# A nanobody against a Priestia megaterium anti-anti-sigma factor

The starting design is a 113-residue nanobody set against a helical surface of an anti-anti-sigma factor from Priestia megaterium. All structures and binding outcomes here are computed predictions, and none has been measured.

Target sequence: MGKMTQESHDFLLQHVNKMAQEWLDSREIEENSVYTADASSEVTEYLREQNHYFTRTIVKVLKDGSFKNLSGWAKEIATKRACLGNPLYQSIRHFKTFRSIFLNKVEAFVGLHQSSITQQDIILWNRTLNEAFDRMIELFTMYYGQVAEAQVYAQKMLISELSTPVISISDKVGVLPIIGQIDDYKSNDFVEKLWCRQKTLNCLA

Starting nanobody: QVQLQESGGGLVQAGGSLRLSCAASGNSIAFFSMGWYRQAPGKEREFVAAIDRSGDTYYADSVKGRFTISRDNAKNTVYLQMNSLKPEDTAVYYCASLSGRYWGQGTQVTVSS

Numbering runs sequentially along each chain, not by an antibody scheme. In CDR2, the nanobody's Asp52 and Asp56 form salt bridges with target Lys105, to which Ser54 and Tyr58 hydrogen-bond. Tyr58 also covers target Phe11, Ala108 and Leu112, and Arg53 rests against target Asn104. In CDR3, Leu98 lies over target Glu107, Ala108 and Gly111, and the Ser99 backbone hydrogen-bonds to Glu107. From the framework, Phe47 meets target Leu112, while Tyr37 hydrogen-bonds to target Gln114 and the Gly111 backbone.

Mutations are always in the nanobody, and each variant is compared with the parent sequence, the best design up to that point.

## CDR2 and the surface around Lys105

Serine 54 to glycine, with threonine 57 to leucine, is predicted to be beneficial. Ser54 lay against target Glu22 and hydrogen-bonded to Lys105, whereas Gly54 only grazes Glu22. Position 57 has no lasting target contact either way. The contacts do not explain the gain, though glycine may ease the loop's turn. Both mutations enter the parent sequence.

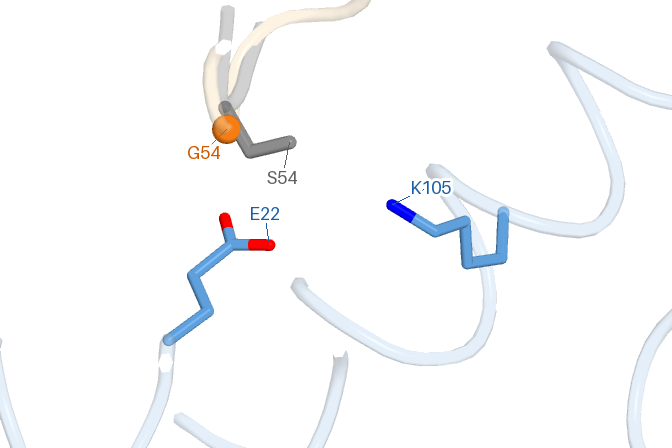
Serine 54 to glycine beside target Glu22 and Lys105, with the old side chain gray, the new one orange and target residues blue. The close-ups each come from a single predicted structure, whose polar contacts are dashed; the text follows the consensus of the predictions, so the two can differ.

With serine 33 to histidine and aspartate 56 to asparagine, predicted affinity is much lower. The variant cannot be placed reliably on the target. In the parent, Ser33 brushes target Glu107, while Asp56 rests on Lys18 and pairs with Lys105. Asparagine gives up that charge and histidine adds bulk near the interface, so either could be responsible.

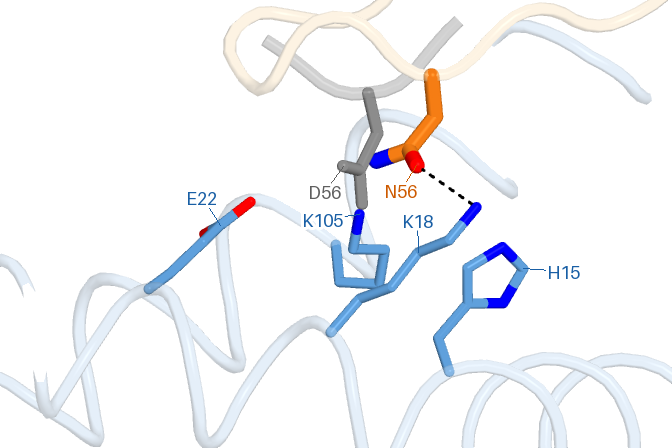
Aspartate 56 to asparagine, with target His15, Lys18, Glu22 and Lys105.

Alanine 50 to tryptophan, aspartate 56 to tryptophan and tyrosine 58 to leucine are together predicted to destabilize the complex severely. No dependable binding mode emerges. Ala50 only just reaches target Leu112, and two new indole rings may crowd the site. The Asp56 salt bridge also goes, as does the ring covering target Phe11, Ala108 and Leu112.

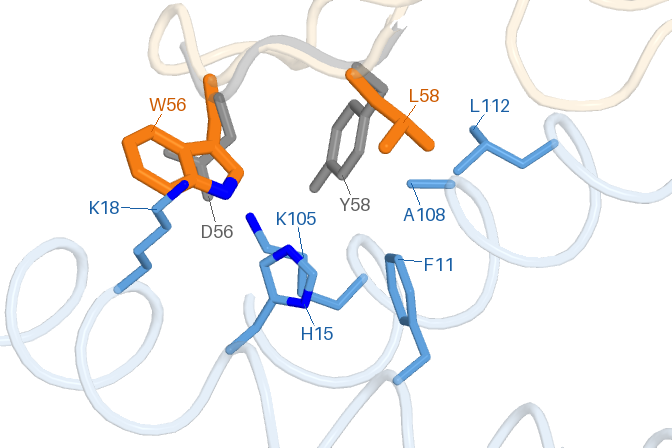
Aspartate 56 to tryptophan and tyrosine 58 to leucine, laid onto the parent's pose near target Phe11, His15, Lys18, Lys105, Ala108 and Leu112.

Combining glycine 54 to asparagine, tyrosine 58 to tryptophan and glycine 100 to glutamine is predicted to be strongly deleterious. The nanobody's position becomes uncertain. The glycines had only glancing contact with target Glu22 and Gln114, respectively, but may allow backbone shapes that other residues resist. Tryptophan stays aromatic, yet could be too large for the patch under Tyr58.

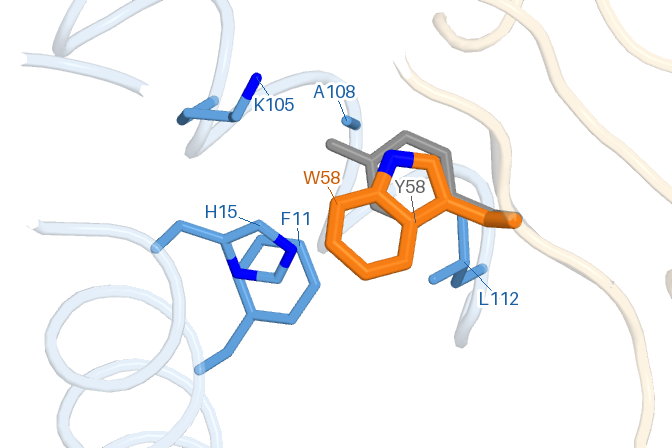
Tyrosine 58 to tryptophan, overlaid on the parent's pose with target Phe11, His15, Lys105, Ala108 and Leu112.

## The loops beside Glu22 and Glu107

Predicted affinity falls sharply with glycine 54 to aspartate, serine 99 to glutamate and glycine 100 to proline. No arrangement of the complex is convincing. Gly54 and Ser99 sit at the fringes of target Glu22 and Glu107, so each new carboxylate may face a like charge. Proline could also distort CDR3 near target Gln114.

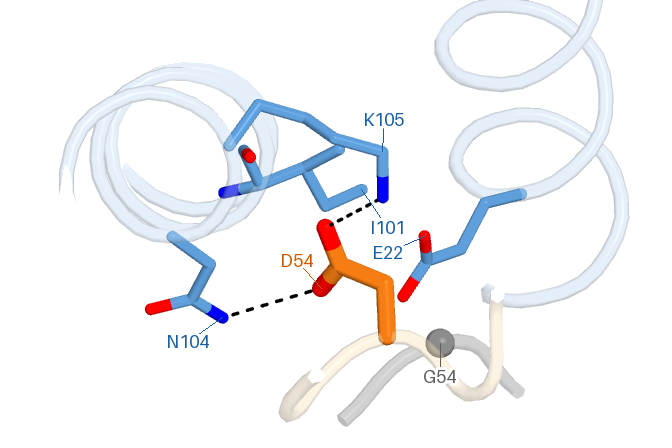
Glycine 54 to aspartate, with target Glu22, Ile101, Asn104 and Lys105.

Alanine 30 to serine, phenylalanine 32 to tyrosine and arginine 101 to leucine are predicted to be neutral as a set. None of these CDR1 and CDR3 positions holds a steady target contact before or after, which fits the unchanged outcome. The parent sequence stays as it is.

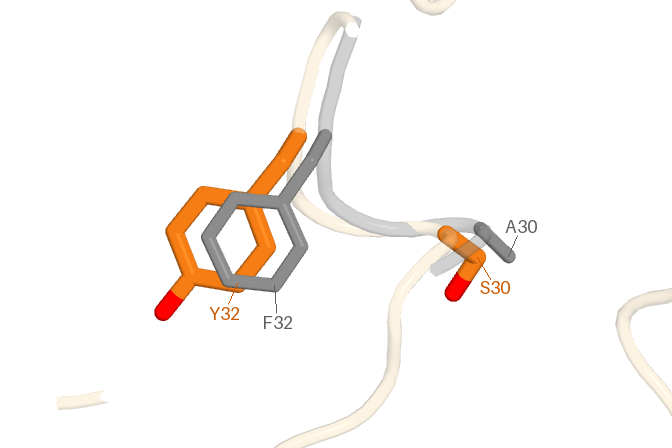
Alanine 30 to serine and phenylalanine 32 to tyrosine, with no target residue near enough to draw.

## CDR2 and the neighboring CDR1

Aspartate 52 to phenylalanine, paired with arginine 53 to lysine, is predicted to be highly deleterious. The modelled complex loses its defined orientation. Phenylalanine cannot replace the Asp52 salt bridge to target Lys105. Lysine keeps the charge of Arg53 but lacks its flat guanidinium group, and may not reproduce the parent's hydrogen bond and packing with target Asn104.

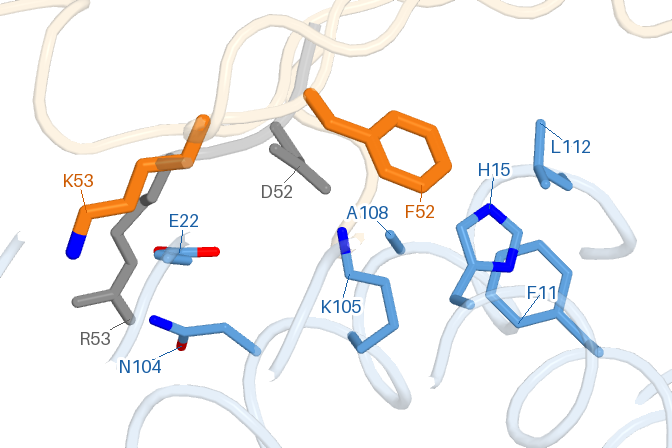
Aspartate 52 to phenylalanine and arginine 53 to lysine, among target Phe11, His15, Glu22, Asn104, Lys105, Ala108 and Leu112.

Serine 28 to proline, phenylalanine 31 to asparagine and phenylalanine 32 to tyrosine are predicted to stabilize the complex. Neither the old nor the new residues engage the target steadily, so any effect is presumably indirect, perhaps through a stiffer CDR1. Tyr32 also appeared in the neutral variant and cannot be credited alone. All three are carried forward.

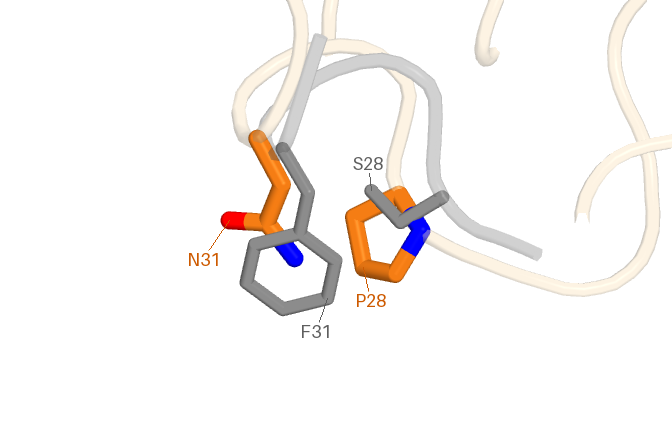
Serine 28 to proline and phenylalanine 31 to asparagine, with no target residue within drawing range.

## CDR2 and CDR3 along the Asn104 to Leu112 helix

For aspartate 52 to glutamine, arginine 53 to serine and tyrosine 58 to serine, predicted affinity is far lower. The prediction settles on no clear pose. Glutamine lacks the charge that paired with target Lys105, and the serines are probably too short to reach target Asn104 or cover Phe11 and Leu112.

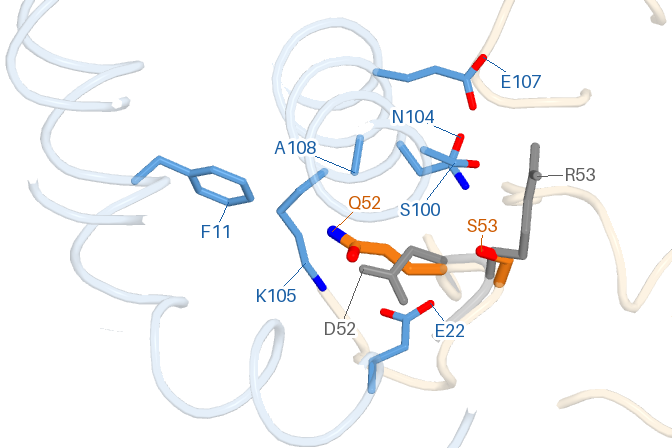
Arginine 53 to serine and aspartate 52 to glutamine, laid onto the parent's pose near target Phe11, Glu22, Asn104, Lys105, Glu107 and Ala108.

Alanine 50 to proline, aspartate 52 to glutamate and leucine 98 to methionine are predicted to destabilize the complex greatly. Its geometry is left unresolved. Glutamate preserves the charge facing target Lys105 and methionine the nonpolar character facing Ala108 and Gly111, but both change shape. Proline may instead disrupt the strand leading into CDR2, so the conservative pair is not necessarily to blame.

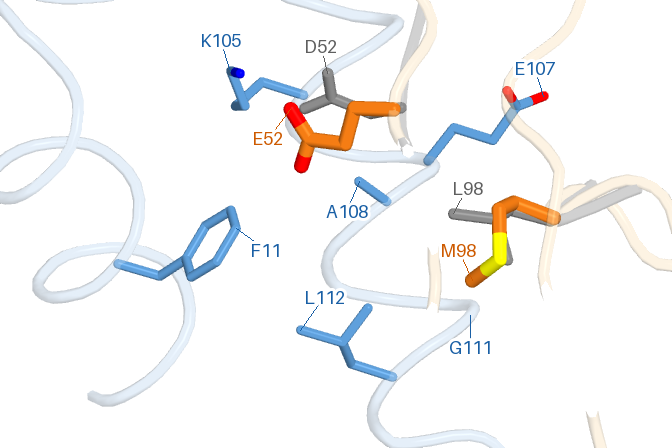
Leucine 98 to methionine and aspartate 52 to glutamate, overlaid on the parent's pose with target Phe11, Lys105, Glu107, Ala108, Gly111 and Leu112.

Introducing arginine 53 to glutamate and leucine 98 to glutamate is predicted to be markedly deleterious. No trustworthy placement remains. Arg53, the partner of target Asn104, has its charge reversed. Glu98 would put a carboxylate over target Ala108 and Gly111, which offer no compensating charge, and close to Glu107.

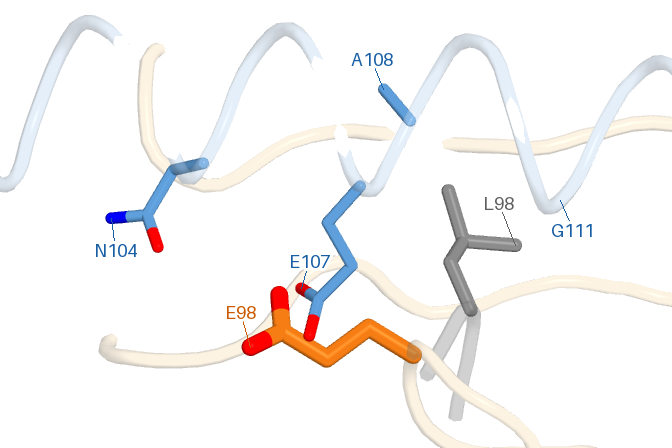
Leucine 98 to glutamate, laid onto the parent's pose beside target Asn104, Glu107, Ala108 and Gly111.

Arginine 53 to glycine, tyrosine 58 to arginine and leucine 98 to valine give much lower predicted affinity. Again the docking is uncertain. Glycine removes the side chain that met target Asn104, and valine shortens the reach toward Ala108 and Gly111. Arg58 would bring positive charge to the nonpolar Phe11 and Leu112 patch, near target Lys105.

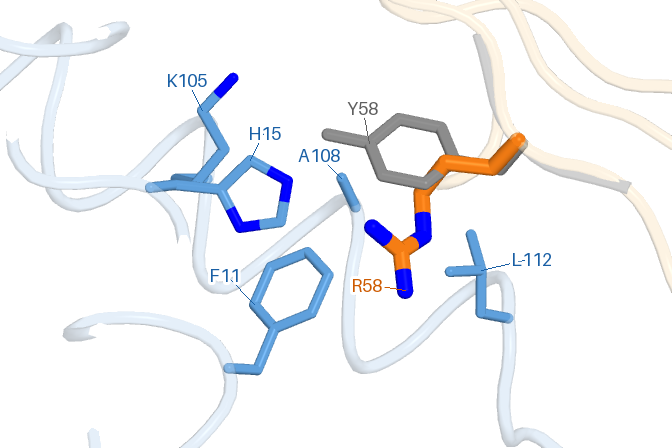
Tyrosine 58 to arginine, overlaid on the parent's pose with target Phe11, His15, Lys105, Ala108 and Leu112.

## Position 56 and the surrounding interface

Methionine 34 to isoleucine, aspartate 56 to glutamine and arginine 101 to glutamine are predicted to be beneficial. Asp56 had salt bridges to target Lys18 and Lys105. Gln56 still lies against Lys18 and now hydrogen-bonds to His15 and Lys105, plausibly thanks to its longer reach. Nanobody Tyr37 gains packing against target Gly111, and Leu98 against Glu107, although Asp52 comes near the like-charged target Glu22. Positions 34 and 101 make no steady contact but may contribute indirectly. All three join the parent sequence.

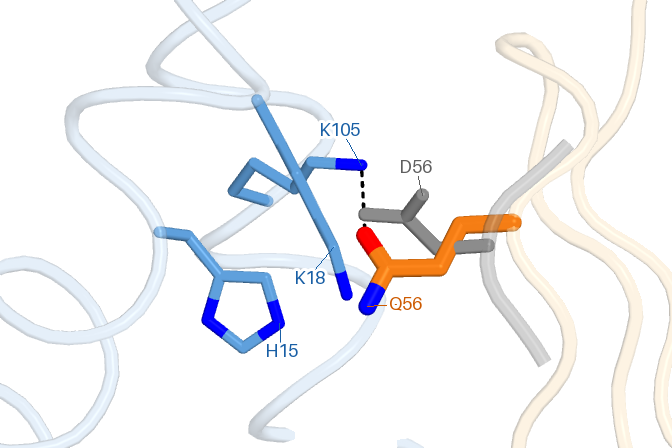
Aspartate 56 to glutamine, with target His15, Lys18 and Lys105.

Serine 33 to asparagine, glutamine 56 to phenylalanine and tyrosine 58 to methionine lower predicted affinity steeply. The variant finds no well-supported pose. Phenylalanine cannot make the Gln56 hydrogen bonds to target His15 and Lys105, and methionine offers no ring to Phe11. Asn33 also adds size near target Glu107.

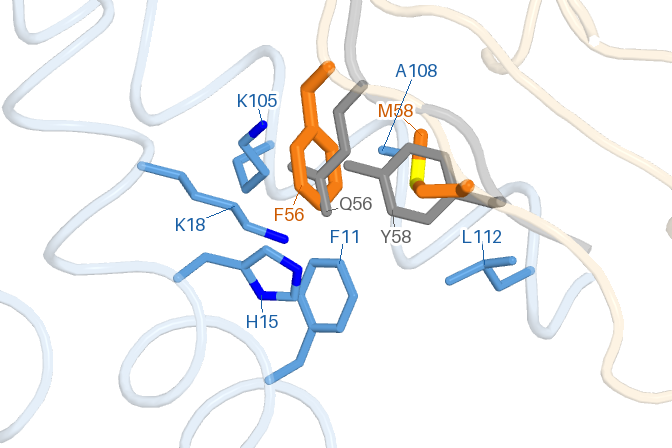
Tyrosine 58 to methionine and glutamine 56 to phenylalanine, near target Phe11, His15, Lys18, Lys105, Ala108 and Leu112.

Glutamine 56 to aspartate, with leucine 98 to phenylalanine, is predicted to destabilize the complex substantially. Here the contacts remain defined. Asp56 regains its salt bridge to target Lys105 but loses the contacts with His15 and Lys18, and Asp52 no longer sits close to Glu22. Phe98 covers target Glu107, Ala108 and Gly111 as leucine did, adding a backbone hydrogen bond to Gln114. Since earlier parents carried Asp56, the bulkier ring may share the blame, but the contacts do not settle this.

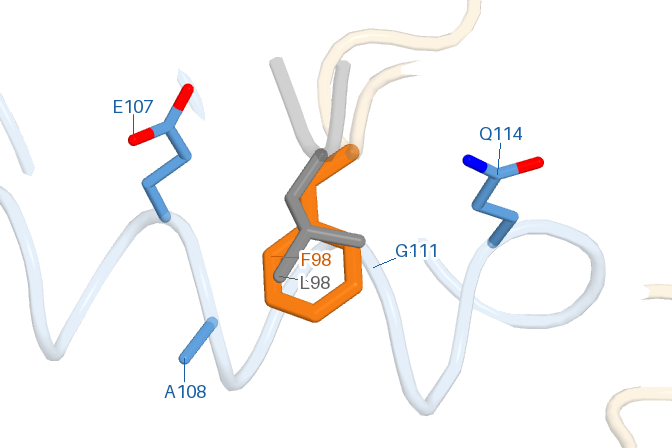
Leucine 98 to phenylalanine, against target Glu107, Ala108, Gly111 and Gln114.

## The resulting complex

The best design is the variant that introduced Ile34, Gln56 and Gln101, and it retains Pro28, Asn31, Tyr32, Gly54 and Leu57. Its predicted binding is far better than that of the start, and its interface is modelled with confidence.

Final nanobody: QVQLQESGGGLVQAGGSLRLSCAASGNPIANYSIGWYRQAPGKEREFVAAIDRGGQLYYADSVKGRFTISRDNAKNTVYLQMNSLKPEDTAVYYCASLSGQYWGQGTQVTVSS

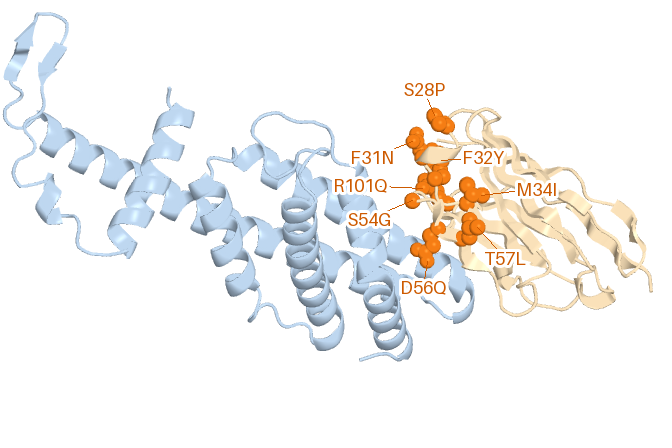
The whole final complex, with the target pale blue, the nanobody pale orange and side chains that differ from the start as orange spheres.

## What this target wants

The predictions favor polar partners around target Lys105 and nonpolar cover beside it. In the nanobody, that means a short acid, Asp52, paired with Lys105, a long neutral amide, Gln56, linking Lys105 to His15, and Arg53 reaching Asn104. Aromatic Tyr58 covers target Phe11, Ala108 and Leu112, while aliphatic Leu98 fits over Glu107, Ala108 and Gly111. Framework Tyr37 and Phe47 complete the interface but were never varied.

Every variant that altered position 52, 53, 58 or 98 is predicted to be far worse, though always with accompanying mutations, so the individual requirements remain inferences. The predictions also favor small residues at 33, 50, 54 and 100. They argue against aromatic bulk at 56, charge over the nonpolar patches, and new acids facing target Glu22 or Glu107.